# Side-chain changes in a helical minibinder against InaA

The binder covered a surface of the gammaproteobacterial InaA protein built around a long loop, which offered isoleucine, phenylalanine and proline side chains as well as backbone groups available for hydrogen bonding. The site continued onto the adjoining helix and was flanked by arginine and lysine residues. All structures and outcomes here were computed, and none was tested in the laboratory.

Target sequence: MRIRMPLPKLDSTGQFFEQWWSTQGEWVEQPNQRRGGESGVLRTTTEDGKVIYIKRQENHIYRDIFHPFGQATIIREYKAYCALTKAQVNVPTLIYCGVQNKKAILVTEALDGFIDLDSWMEQNQGQPFYAETLNKILTETATMLAKLHLNKLQHGSLYGKHLFVKAETNEQSLVEVALLDLEKIKKRNTAKEAALHDIPKIKRHSLLNSEQWHFFVNAYEQAFGNKLPKLYQ

Starting binder, 81 residues: MKELYEKWSEKMDNVQDAEDLEEALELENKMASKFKETFAKNPDFKKEYEERFEKLEATDPDEDARKEFASFYIKKVEENQ

Each candidate carried one change to the reference, meaning the best design so far, which was initially the starting binder.

## 1. E to Y at position 63

Changing E to Y at position 63 weakened predicted binding. Binder E63, in helix 4, had formed a salt bridge with target R63, whereas the tyrosine candidate could not be placed reliably. Losing the negative charge may have mattered especially because binder R66 also lay near that arginine.

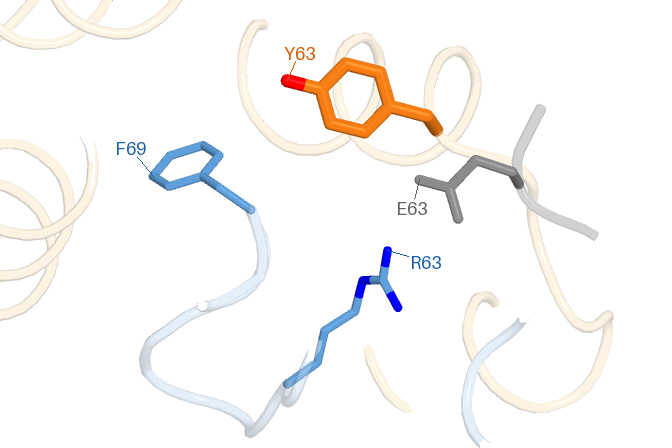
E to Y at position 63, with the old side chain in gray, the new one in orange, and target R63 and F69 in blue. Throughout, dashed lines are the polar contacts of just the one model drawn; the text goes by what most predictions agree on, which may be fewer bonds.

## 2. E to A at position 28

Predicted binding was about the same with E to A at position 28, so the reference stood. In helix 2, the glutamate had rested against target F69 and Q71, and alanine kept only the F69 contact. New contacts elsewhere, including binder M12 with target I61 and a backbone hydrogen bond between binder Q16 and target N101, may have offset the loss.

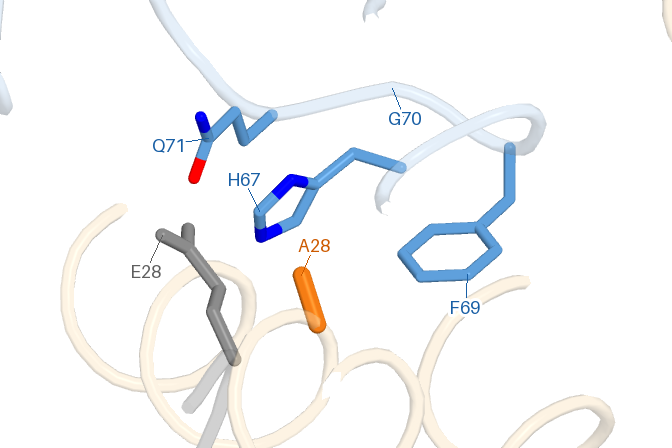
E to A at position 28, beside target H67, F69, G70 and Q71.

## 3. E to I at position 28

With E to I at position 28, predicted binding was weaker. The glutamate's contacts with target F69 and Q71 gave way to an uncertain binding mode. Since alanine was tolerated, lost charge alone seemed an unlikely cause, and the branched hydrocarbon may have fitted poorly against the loop.

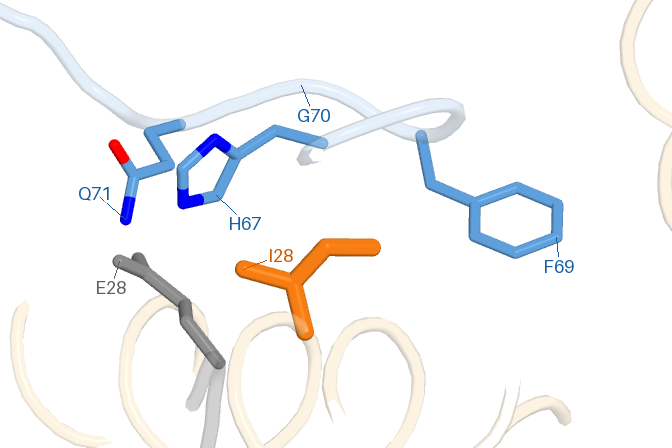
E to I at position 28, with target H67, F69, G70 and Q71.

## 4. E to K at position 28

The change of E to K at position 28 also gave weaker predicted binding. No dependable arrangement emerged to compare with the glutamate's. A long, positive side chain may have been ill suited to the space beside target F69 and Q71.

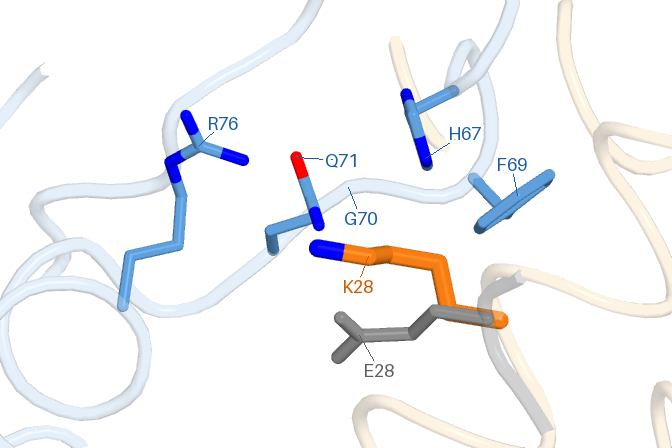
E to K at position 28, overlaid on the earlier design's pose, with target H67, F69, G70, Q71 and R76.

## 5. Q to F at position 16

The candidate with Q to F at position 16 was predicted to bind more weakly. This binder loop residue had only grazed target S12, and the candidate's placement was uncertain, so the contacts did not explain the result.

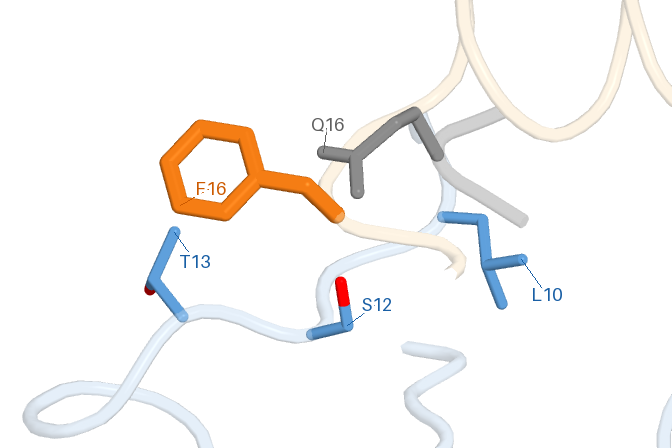
Q to F at position 16, near target L10, S12 and T13.

## 6. Y to R at position 5

Predicted binding weakened after the change of Y to R at position 5. The tyrosine in helix 1 had lain against target F69, while arginine yielded no trustworthy complex. A flexible, charged side chain was probably a poor substitute for an aromatic ring against phenylalanine.

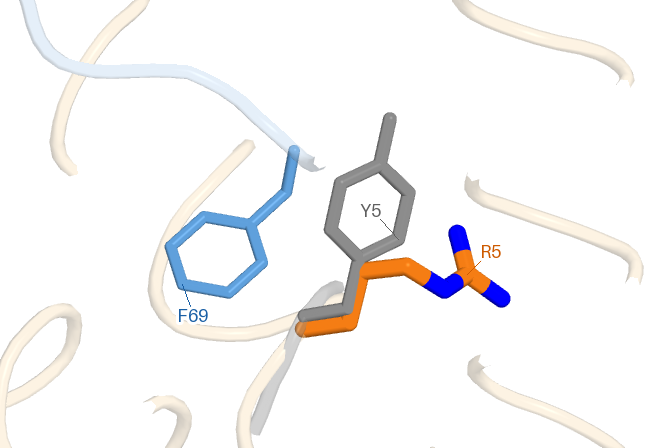
Y to R at position 5, superimposed on the earlier design's pose, with target F69.

## 7. D to Q at position 60

Changing D to Q at position 60 left predicted binding essentially unchanged and was not carried forward. The aspartate, in a binder loop, had formed a salt bridge with target R34, but glutamine found no lasting partner. Either that bridge contributed little, or a new hydrogen bond from binder E28 to the backbone of target A72 compensated.

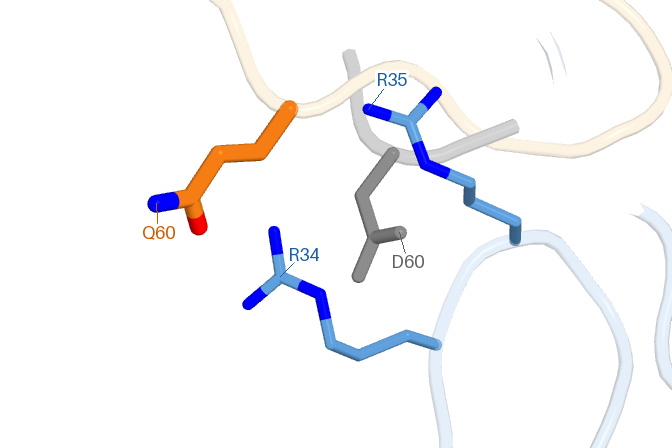
D to Q at position 60, alongside target R34 and R35.

## 8. A to W at position 32

Weaker predicted binding followed A to W at position 32. The alanine in helix 2 had sat against target F66 and H67, and the tryptophan candidate had no well-defined position on the target. The large ring system plausibly needed more room than was available.

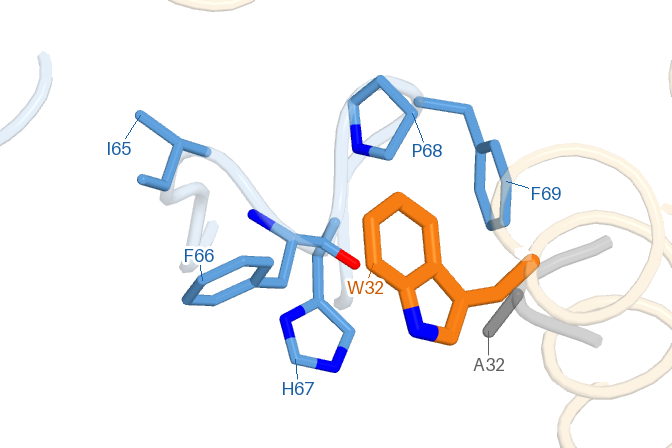
A to W at position 32, with target residues I65 through F69.

## 9. Y to W at position 49

Y to W at position 49 made little difference to predicted binding, and the reference stayed. The tyrosine in helix 3 had touched target I65 and hydrogen-bonded to its backbone. The new complex was too uncertain to show whether tryptophan replaced either interaction.

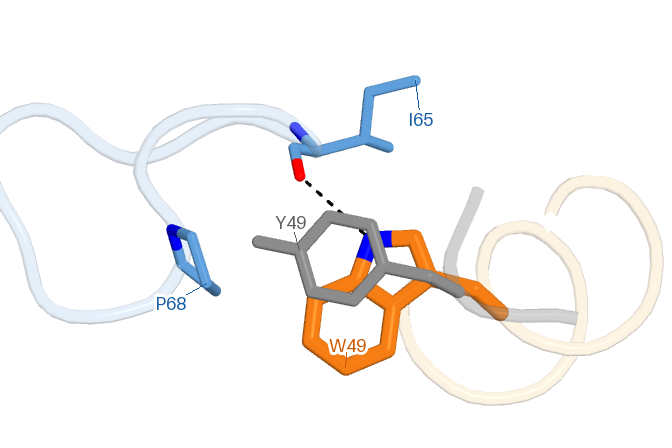
Y to W at position 49, near target I65 and P68.

## 10. K to Y at position 36

Binding was predicted to be weaker with K to Y at position 36. The lysine in helix 2 had leaned on target F66, presumably through its flexible hydrocarbon stem. Although tyrosine could in principle pair with that ring, no reliable pose was found, leaving the cause unclear.

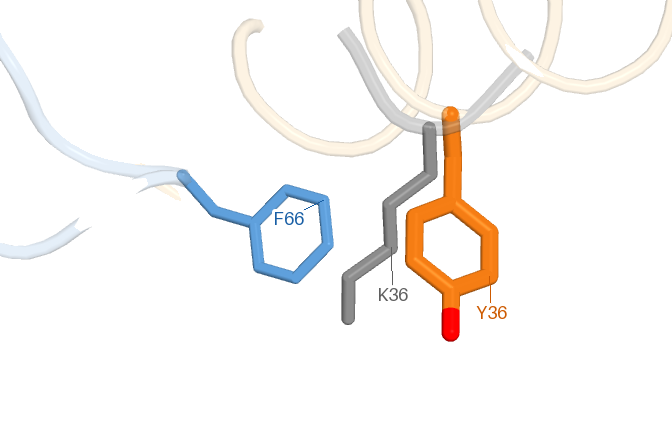
K to Y at position 36, placed on the earlier design's pose, with target F66.

## 11. L to N at position 25

L to N at position 25 made predicted binding far stronger, and this candidate became the reference. The leucine in helix 2 had contacted target K79. Binder N25 instead nestled against target Q71, A72 and I75, hydrogen-bonding through its own backbone to Q71 and also bonding to the backbone of A72. A compact amide likely suited the exposed polar groups here, which a leucine side chain could not satisfy.

Elsewhere, binder W8 gained a hydrogen bond to the backbone of target G70, binder Q16 paired backbone to backbone with target N101, and binder A18 met target V99. Binder A32 lost contact with target F66 and H67, as did binder F35 with target P68, suggesting that the wider interface had shifted.

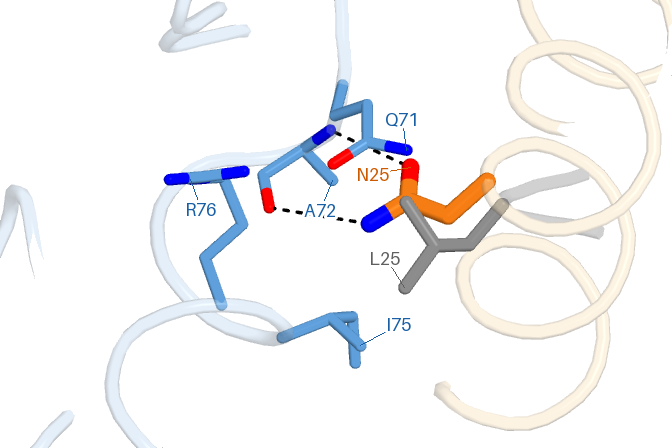
L to N at position 25, with the earlier binder laid onto this candidate's pose, beside target Q71, A72, I75 and R76.

## 12. P to G at position 61

Adding P to G at position 61 strengthened predicted binding, so the new reference carried both N25 and G61. The proline in this binder loop had made no consistent target contact, and glycine only brushed target R63. The benefit was therefore probably indirect, perhaps arising from a more flexible loop.

Binder E28 traded hydrogen bonds with target H67 and Q71 for bonding to the backbone of target G70. Binder A32 regained target H67, and binder F35 moved from target F69 to F66.

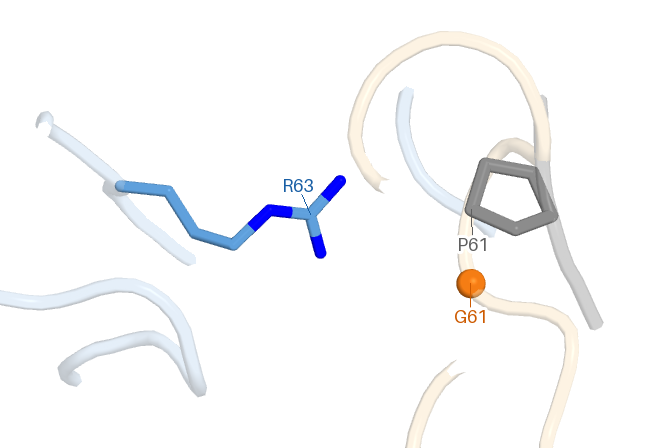
P to G at position 61, with the earlier binder laid onto this candidate's pose, near target R63.

## 13. D to W at position 60

Predicted binding held roughly level with D to W at position 60, and the change was not kept. In this reference, the aspartate touched target R35 and hydrogen-bonded to its backbone. Tryptophan gave up that bond but spread across target R35, G36, I61 and R63, while the backbone of binder L56 bonded to target R63. Together with the glutamine result, this suggested a tolerant position where extra contact added little.

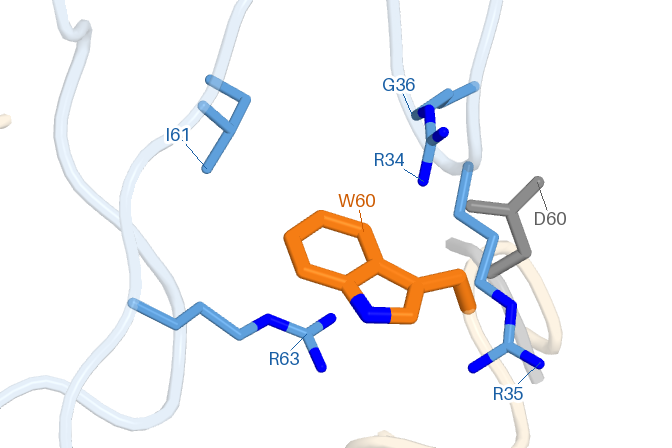
D to W at position 60, among target R34, R35, G36, I61 and R63.

## 14. Y to V at position 73

With Y to V at position 73, predicted binding was stronger, and V73 joined N25 and G61 in the reference. The tyrosine in helix 4 had touched target P68 and F69, whereas valine reached only the latter.

The smaller side chain may have let other residues settle more favorably. Binder W8 came against target G70, binder M12 met target I61, and binder E28 recovered its hydrogen bond to target Q71 while releasing the backbone of target G70. Contacts of binder A32 with target H67 and binder F39 with target F66 disappeared.

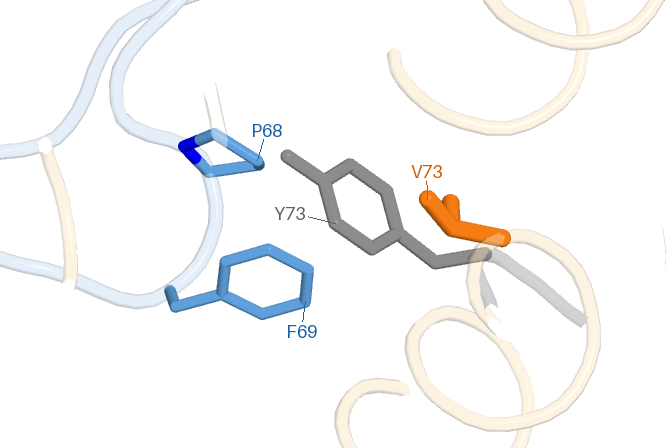
Y to V at position 73, next to target P68 and F69.

## 15. E to Q at position 28

Changing E to Q at position 28 weakened predicted binding, so glutamate was retained. Both side chains contacted target H67, F69 and Q71 and bonded to the backbone of target F69, but glutamine exchanged the hydrogen bond to target Q71 for one to the backbone of target G70.

Binder W8 lost its hold on target G70, and binder M12 left target I61. These losses may have outweighed new contacts of binder N29 with target H67 and of binder A32 and F39 with target F66.

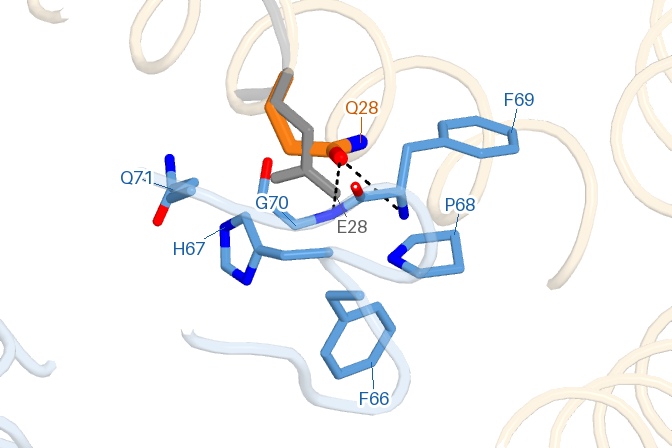
E to Q at position 28, with target residues F66 through Q71.

## The best design and what the target favored

Candidate 14 ranked best, with far stronger predicted binding than the start and a confidently modelled interface. It combined L to N at position 25, P to G at position 61 and Y to V at position 73.

Final sequence: MKELYEKWSEKMDNVQDAEDLEEANELENKMASKFKETFAKNPDFKKEYEERFEKLEATDGDEDARKEFASFVIKKVEENQ

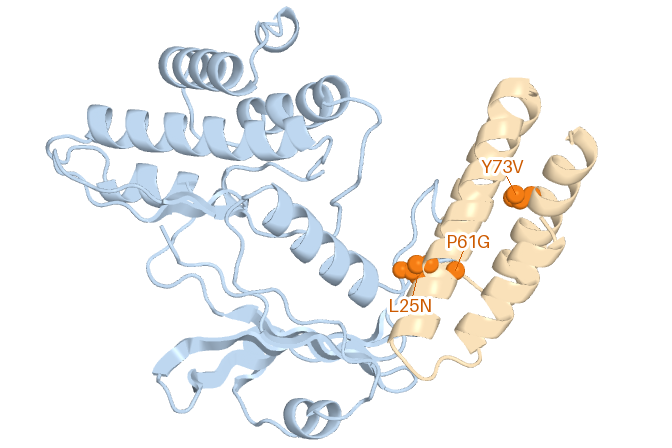
The whole final complex, with the target in pale blue, the binder in pale orange and side chains that differ from the start as orange spheres.

The predictions favored aromatic and nonpolar cover for the target's loop, with binder Y5, W8, M31 and V73 around target F69, and binder F35, Y49 and F53 along target I65 to P68. They also favored polar partners for target G70 to A72, notably a small amide at binder position 25, supported by W8 and E28. Binder E22 and E57 supplied acidic partners for the flanking basic residues.

Within the binder, the predictions preferred glycine to proline at position 61 and valine to tyrosine at 73, while position 60 tolerated quite different side chains. They argued against arginine at 5, against isoleucine, lysine or glutamine at 28, and against the aromatic replacements tried at 16, 32, 36 and 63.